# Mutating a minibinder against a Nakamurella cupin

The target was a cupin domain-containing protein from Nakamurella.

Target sequence: MGRRKCPPGAPGSPCRCPQRHGADRVIDGGFTDGPYALAAALGLEPLPGEGGLYRRTFVGVNCSAIFFMVIGDDFSALHRLPASELYVYQAGAPLDLLLIDNDGPRVLVLGPDPSVGHHLQIEVPPHCWQGSSSLGEWTLVTTVVSPEFKWEMLELGDRKKMIGAYPEAAARITELTRV

Starting binder: MSEEEKQIEMYAEIYDKIKKGEKVSQEEIEKYGFKSKKTVESYLEFYIAKEELSGKKNEKKEELKRMLKRLKEQ

Here is the predicted structure of the unmutated complex.
């Protein structure tokens, strides 16, 4: 692990030391800092169709779990499952989550600070449309699907059909679908 | 073909174009399932980071870096 050192006597130059670590840090040995290094260290892979990066971390009797990460302008495309999905905030910027059911569209924010209206956990019921994007540079979550996720469960939302059904959310649906 | 299988095949097509030095338009990027050129750059950065974690020198990492440079220069 490498450290950035303060030049002696340089005006305005911050000391590189543990007490100066804020948003910027150098890793000795040539490893990349930031979300790509984190994603690689977690063993993530692209999630086909939906988007984002993921790895299945657990398969139990009644559920399965993944790490899920979005970086930059990538996003989780609107989709629905015949299963419940629990989102659990892990790290990074908050996640803007669009949910659409028979009562119409609503937005929840998964994030670290309940005092400003963030949710640390969000449950998405079966058959509820869900799509999301980061409110910053990246977001990492855990999700748990019950029963165990199978690829046949995943139904991606069609942009035209969804805008037709939920015109009040047309702009966000456009942002959270692929053509 | 499932949407998953279709997406995997389309990812390979866009990366092959970038390896050959071909220009990729915004319309092609969206056809391949990416939102923008920056999205493709992000995935290349991710693959580079994966190769760096292996700790092995290999031509794949250098190829990915060349691809990223080509894409950024478009």
């Amino acid at each position: 692990m490498g450290r950035r050192k303060c030049p002696p006597g340089a005006p305005g130059s911050p000391c590189r030391c543990p007490q100066r670590h804020g948003a910027d840090r150098v890793i000795d040995g040539g490893f990349t800092d930031g979300p790509y290094a984190l994603a690689a260290a977690l063993g993530l892979e692209p999630l086909p169709g939906e988007g984002g990066l993921y790895r299945r971390t657990f398969v139990g009797v009644n559920c399965s779990a993944i790490f899920f990460m979005v970086i930059g302008d990538d996003f989780s495309a609107l989709h629905r499952l015949p299963a419940s999905e629990l989102y659990v905030y892990q790290a990074g910027a908050p996640l803007d989550l669009l949910l659409i059911d028979n009562d119409g569209p609503r937005v929840l924010v998964l994030g670290p600070d309940p005092s400003v209206g963030h949710h640390l956990q969000i449950e998405v019921p079966p058959h509820c449309w869900q799509g999301s994007s980061s409110l910053g540079e990246w977001t990492l979550v855990t999700t748990v699907v019950s029963p165990e996720f199978k690829w046949e469960m995943l139904e991606l939302g069609d942009r035209k059909k969804m805008i037709g059904a939920y015109p009040e959310a047309a702009a966000r649906i456009t942002e959270l679908t692929r053509v | 073909m499932s949407e998953e299988e279709k997406q995997i095949e389309m990812y390979a097509e866009i990366y092959d174009k970038i390896k050959k030095g071909e220009k990729v338009s915004q319309e092609e990027i969206e056809k391949y399932g990416f939102k923008s050129k920056k999205t493709v750059e992000s995935y290349l950065e991710f693959y580079i980071a994966k190769e760096e974690l292996s700790g092995k020198k290999n031509e794949k990492k250098e190829e990915l870096k060349r691809m990223l440079k080509r894409l950024k220069e478009q």

Every structure and binding outcome here was computed, not measured.

## Trial 1: Glu30→Arg + Thr39→Asp + Tyr43→Met

The binder's Glu30 grazed target Val179, and Thr39 hydrogen-bonded to target Asp73. Tyr43 lay against target Pro46 and Leu53, hydrogen-bonding to Asp74 and the Gly52 backbone.

The variant was predicted to bind far more loosely and was dropped. No reliable pose emerged. Plausibly, Asp39 repelled the target's aspartates and methionine could not replace tyrosine's hydrogen bonds.

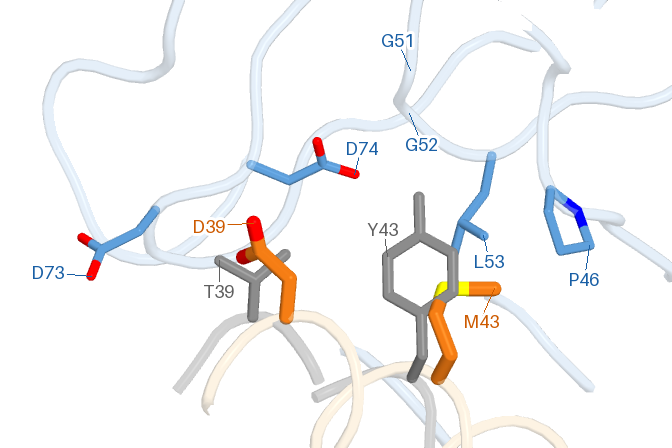
Tyr43→Met and Thr39→Asp near target Pro46, Leu53, Asp73 and Asp74, with old side chains gray, new ones orange and target residues blue. Here and below, any dashes link polar atoms that lie close in one sampled model; a bond that most other predictions lack is treated as absent in the text.

## Trial 2: Glu4→Leu

Glu4, in the binder's first helix, rested on target Pro48 and Trp151.

Glu4→Leu was expected to leave binding about as it was, so glutamate stayed. Leucine touched Pro48 but not Trp151, and its extra hydrophobicity apparently bought nothing.

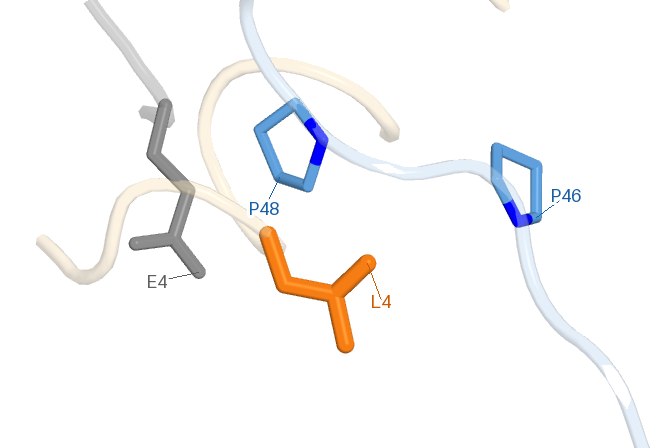
Glu4→Leu near target Pro46 and Pro48, with the old binder overlaid on the new pose.

## Trial 3: Tyr11→Arg

Tyr11, further along that helix, only brushed target Pro46.

The variant's modelled hold was firmer, and it became the working design. Binder Gln7 gained a hydrogen bond to the target's Gly49 backbone. Arg11 itself sat near the like-charged target Arg178, so its own contacts did not explain the gain.

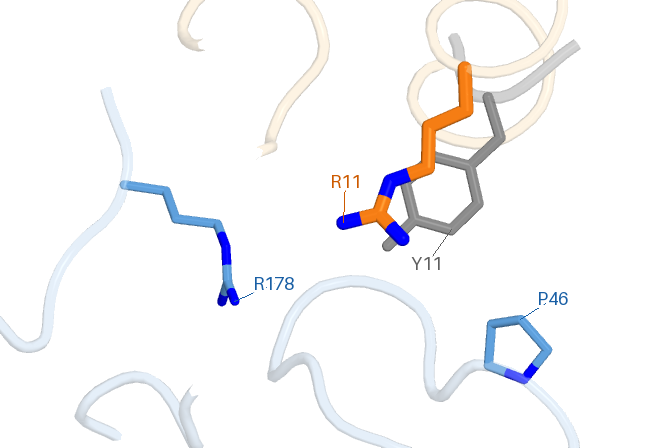
Tyr11→Arg with target Pro46 and Arg178.

## Trial 4: Glu4→Pro + Glu13→Lys

Glu4 leaned on target Pro48, while Glu13 had no lasting target contact.

This binder was predicted to bind more tightly, and both mutations were kept. Pro4 still met Pro48, Lys13 stayed clear, and binder Gln7 settled against target Gly49. Proline can suit a helix's first turn, and shedding negative charge may also have helped.

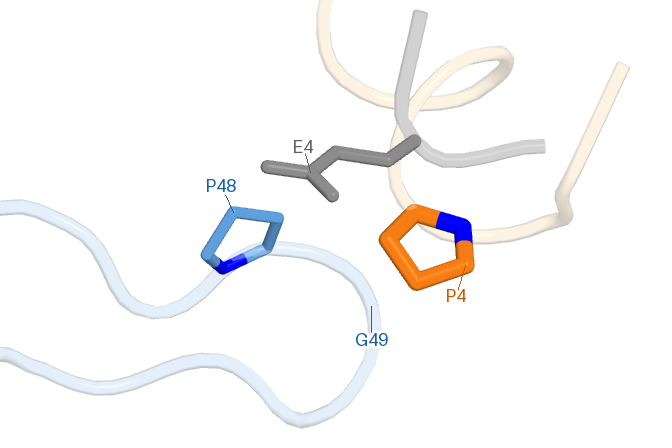
Glu4→Pro beside target Pro48 and Gly49.

## Trial 5: Gln7→Glu + Arg11→Tyr + Lys35→Asn

Gln7 hydrogen-bonded to the target's Gly49 backbone, Arg11 neighbored target Arg178, and Lys35, in a loop, lay across target Asp73 and Phe75.

The trio was expected to weaken binding sharply and was discarded. The pose was uncertain. Glutamate cannot donate glutamine's hydrogen bond, and asparagine lacks lysine's reach and charge, but no single culprit could be identified.

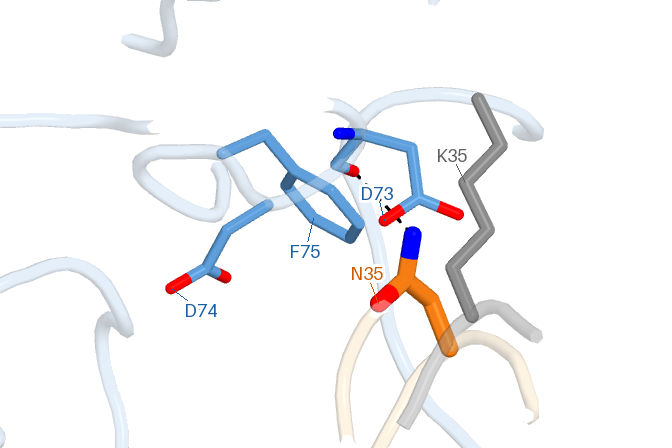
Lys35→Asn near target Asp73, Asp74 and Phe75.

## Trial 6: Phe46→Leu + Ala49→Phe

In the binder's third helix, Phe46 nestled among target Ala39, Leu44, Glu45 and Leu53. Ala49 faced target Tyr36.

The computed hold was much looser than the working design's, which stood. With no trustworthy pose, one could only infer that leucine underfilled the hydrophobic patch or phenylalanine crowded Tyr36.

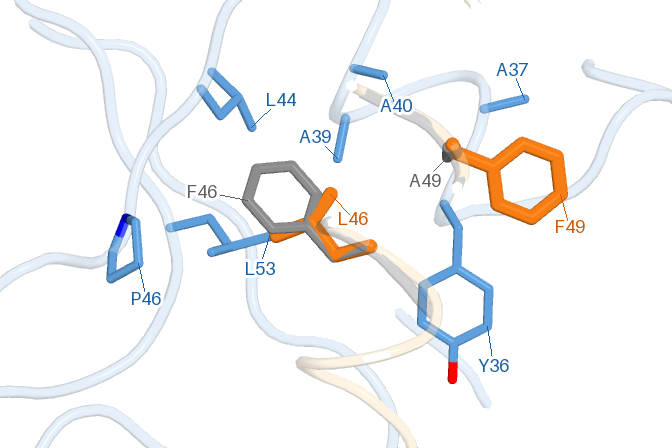
Phe46→Leu and Ala49→Phe overlaid on the earlier pose, near target Tyr36, Ala39, Leu44 and Leu53.

## Trial 7: Pro4→Ile + Ser42→Phe + Glu45→Lys

Pro4 touched target Pro48. Ser42 and Glu45 both lay against target Tyr36, the serine also hydrogen-bonding to it.

The variant was predicted to bind more loosely and was set aside. Ile4 added target Trp151, Phe42 reached target Ile71 and Gly72, and Lys45 reached target Phe31. The extra packing may not have repaid the loss of serine's hydrogen bond.

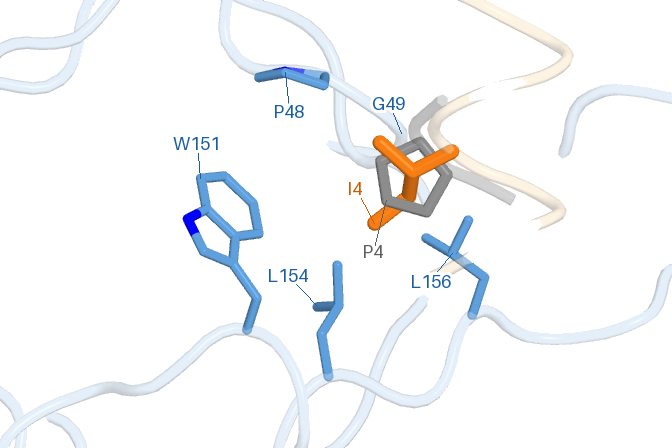
Pro4→Ile near target Pro48 and Trp151.

## Trial 8: Glu3→Asn + Ser36→His + Ala49→Leu

Glu3 touched target Leu156, Ser36 hydrogen-bonded to target Asp73, and Ala49 sat against target Tyr36.

These mutations were expected to weaken binding greatly, and none was kept. No dependable pose was found. A larger residue at 49 had again accompanied a steep loss, suggesting limited room, though losing Ser36's bond could also have mattered.

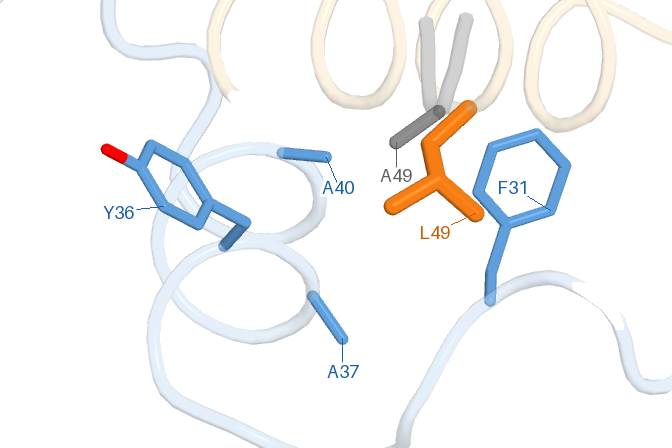
Ala49→Leu near target Phe31, Tyr36, Ala37 and Ala40.

## Trial 9: Glu3→Trp + Glu45→Asp

Glu3 met target Leu156, and binder Glu45 rested on target Tyr36.

Against the working design, the modelled hold was looser, so neither mutation stayed. Trp3 spread over target Pro48, Gly49, Trp151, Leu154 and Leu156, while binder Gln7 shifted from Gly49 to Pro48. Asp45 still touched Tyr36. Tryptophan may have been too bulky, or aspartate too short and poor at supporting a helix.

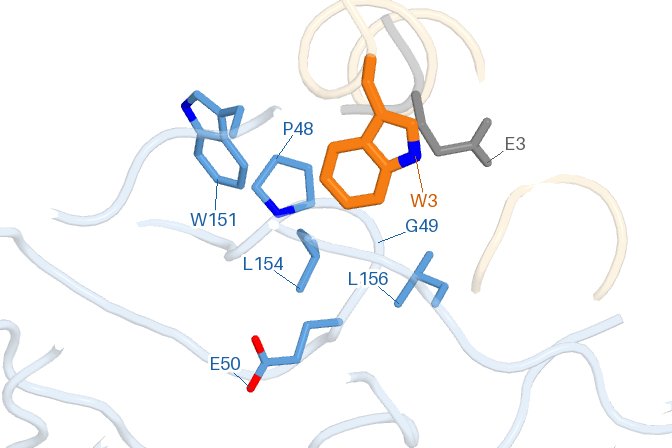
Glu3→Trp near target Trp151, Leu154 and Leu156, with the old binder overlaid on the new pose.

## Trial 10: Gln26→Glu + Glu45→Gln + Lys60→Glu

Gln26 and Lys60 made no steady contact with the target. Binder Glu45 lay on target Tyr36.

The variant was predicted to bind more tightly and became the working design. Gln45 added a hydrogen bond to Tyr36, while both new glutamates stayed off the interface. That bond, or removing the charge at 45, may have helped, though neither was tested alone.

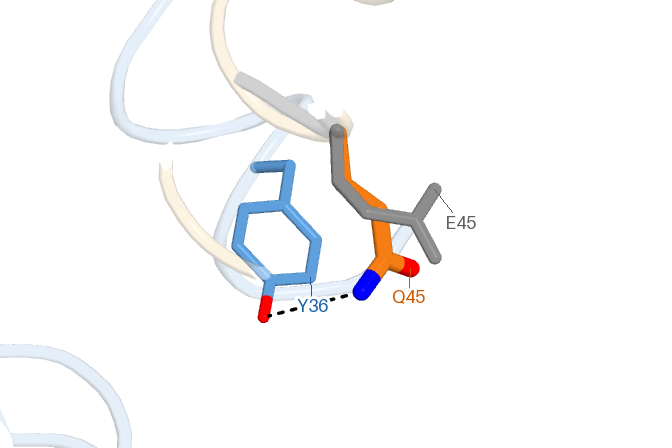
Glu45→Gln beside target Tyr36.

## Trial 11: Arg11→Tyr

Arg11 still sat close to target Arg178.

Arg11→Tyr was expected to weaken binding sharply, so arginine remained. Tyrosine found no steady partner, and binder Pro4 traded target Gly49 for Trp151. This isolated reversal supported arginine's importance, although the contacts still did not explain it.

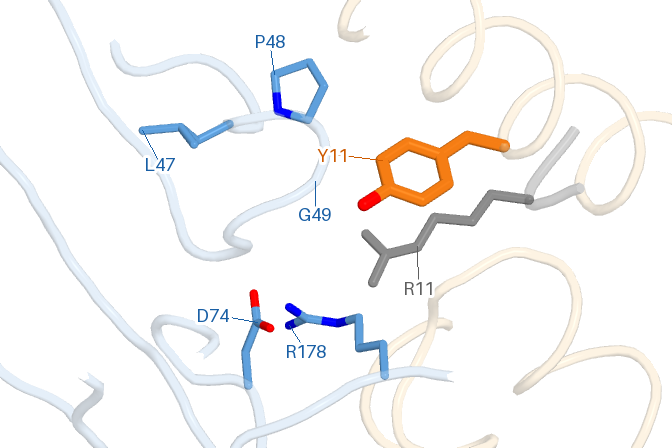
Arg11→Tyr near target Pro48, Asp74 and Arg178.

## Trial 12: Lys35→Gln + Leu53→Ala

Lys35 lay over target Asp73 and Phe75, and the binder's Leu53 covered target Ala40.

The computed hold was far looser, and the pair was rejected. Gln35 hydrogen-bonded to target Asp74 and the Asp73 backbone, but Ala53 hardly reached Ala40. Losing hydrophobic cover, or a positive charge beside the aspartates, probably outweighed the new bonds.

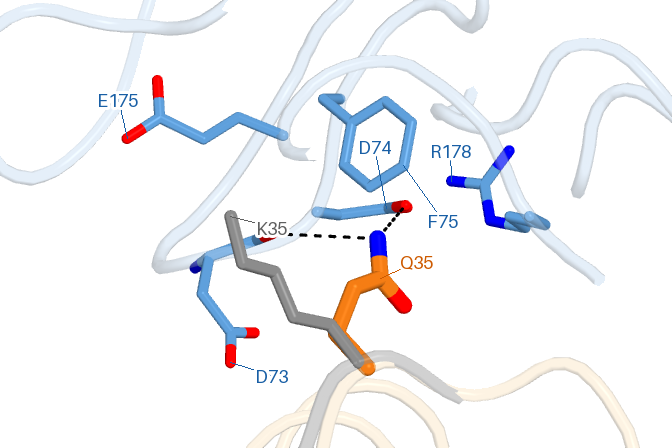
Lys35→Gln with target Asp73, Asp74 and Phe75.

## Trial 13: Tyr47→Ala + Lys50→Arg

Tyr47 leaned on target Pro46, and Lys50 on target Ala40.

This binder was predicted to bind more loosely and was not pursued. Arg50 kept the Ala40 contact, but Ala47 lost touch with the target. Aromatic rings stack well on proline, making the missing tyrosine the likelier cause.

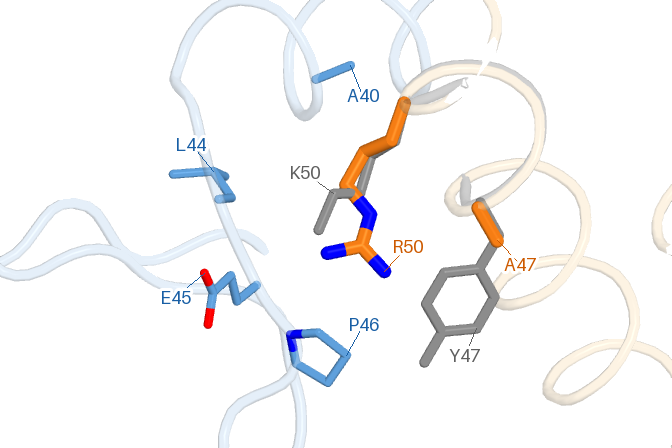
Tyr47→Ala and Lys50→Arg near target Ala40 and Pro46.

## Trial 14: Lys38→Glu

Lys38, on the third helix, skimmed target Asp73.

Lys38→Glu was expected to leave binding essentially unchanged, and lysine was retained. Glu38 put a negative charge near Asp73, seemingly too peripheral to matter.

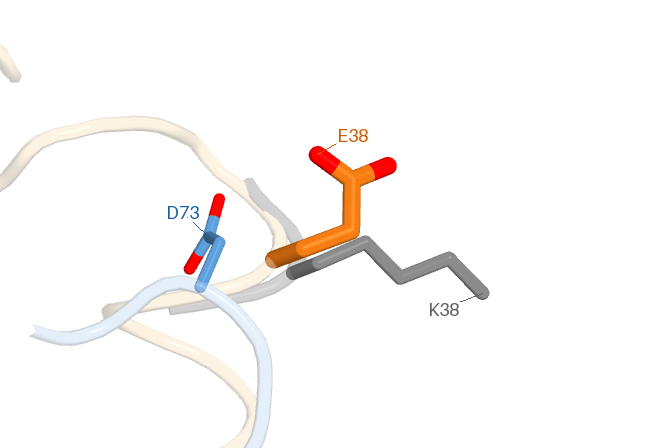
Lys38→Glu near target Asp73.

## Trial 15: Glu3→Phe + Gln45→Lys

Glu3 now only grazed target Leu156, while Gln45 hydrogen-bonded to target Tyr36.

The modelled hold was firmer, and both mutations joined the working design. Phe3 fitted against target Gly49, Trp151, Leu154 and Leu156. Lys45 still lay on Tyr36 without the hydrogen bond, and binder Gln7 lost its bond to Gly49. Covering hydrophobic surface plausibly compensated, but tryptophan had covered it too in a losing variant, so ring size or the residue at 45 may have mattered.

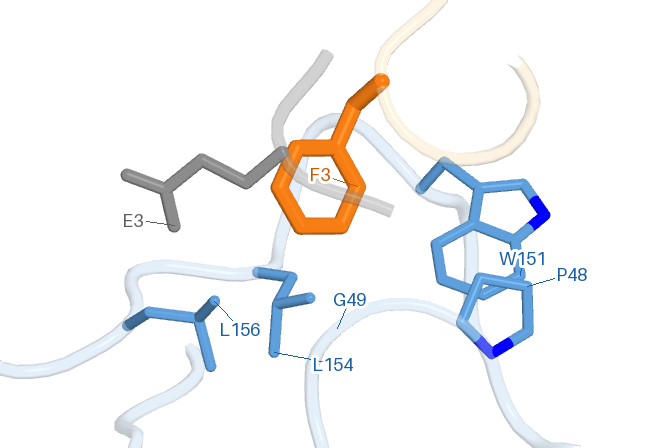
Glu3→Phe near target Trp151, Leu154 and Leu156, with the old binder overlaid on the new pose.

## Trial 16: Arg11→Leu + Phe46→Leu + Leu53→Glu

Arg11 neighbored target Arg178, Phe46 filled the patch around target Leu44, and binder Leu53 rested on target Ala40.

The variant was predicted to bind much more loosely and was dropped. Leu11 made no steady contact, Leu46 lost target Leu44 and Glu45, and binder Phe3 slipped off target Trp151 and Leu154. Glu53 formed a salt bridge with target Arg25, apparently too little compensation.

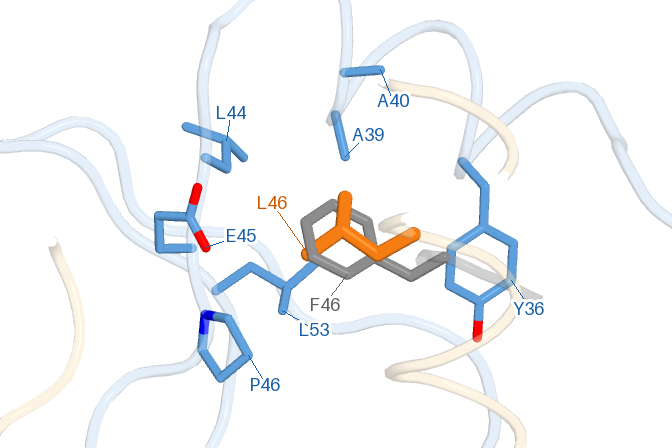
Phe46→Leu among target Ala39, Leu44, Pro46 and Leu53.

## Trial 17: Glu52→Gln + Leu53→Ser

Glu52 hydrogen-bonded to target Thr32, next to binder Leu53 on target Ala40.

The pair was expected to weaken binding greatly and was discarded. Gln52 let go of Thr32, Ser53 scarcely touched Ala40, and the pose shifted, with binder Phe3 and Pro4 leaving target Trp151. This end of the third helix may have helped seat the whole binder.

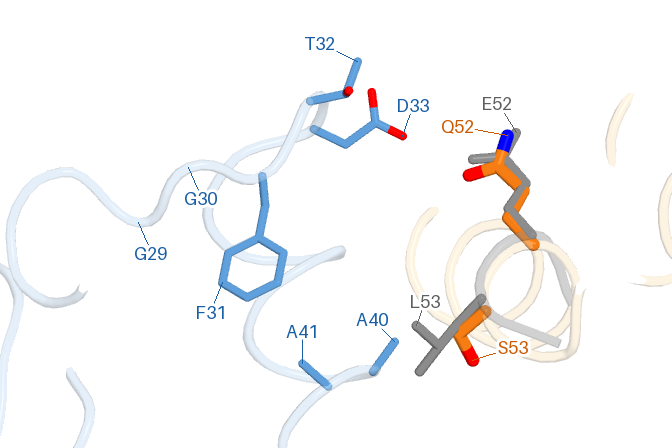
Glu52→Gln and Leu53→Ser near target Thr32 and Ala40.

## What this target wants from a binder

The best design came from trial 15. It had a confidently modelled interface and was predicted to bind far better than the start, carrying Glu3→Phe + Glu4→Pro + Tyr11→Arg + Glu13→Lys + Gln26→Glu + Glu45→Lys + Lys60→Glu.

Final binder: MSFPEKQIEMRAKIYDKIKKGEKVSEEEIEKYGFKSKKTVESYLKFYIAKEELSGKKNEEKEELKRMLKRLKEQ

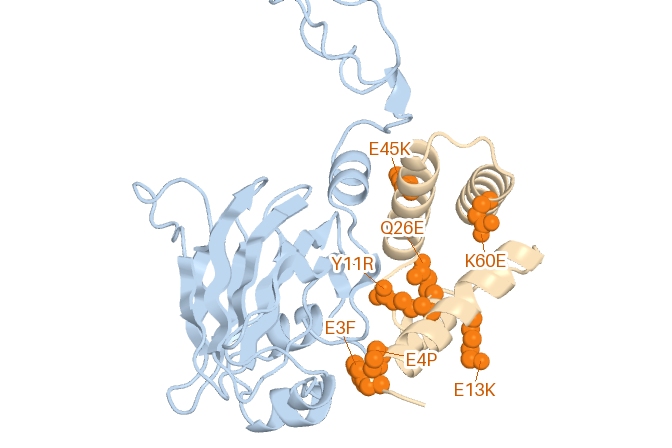
The final complex, with the target pale blue, the binder pale orange and side chains that differ from the start as orange spheres.

On the binder's first helix, the predictions favored Phe3 over the target's Trp151, Leu154 and Leu156, with Pro4 and Gln7 near target Pro48 and Gly49. Arg11 was the only gain isolated by single mutations, and its basis remained unexplained.

Around the target's Asp73 and Asp74, they favored keeping the binder's long, positive Lys35 and hydrogen-bond donors Ser36, Thr39 and Tyr43. Along the third helix, they favored aromatic Phe46 and Tyr47, small Ser42 and Ala49 with lysine or glutamine at 45 against target Tyr36, Glu52 beside target Thr32, and hydrophobic Leu53 over target Ala40. These preferences rested largely on combined mutations.

The predictions argued against replacing Arg11, shrinking Phe46 or Tyr47, enlarging Ser42 or Ala49, and making position 53 small or polar. Added contacts alone did not guarantee better predicted binding.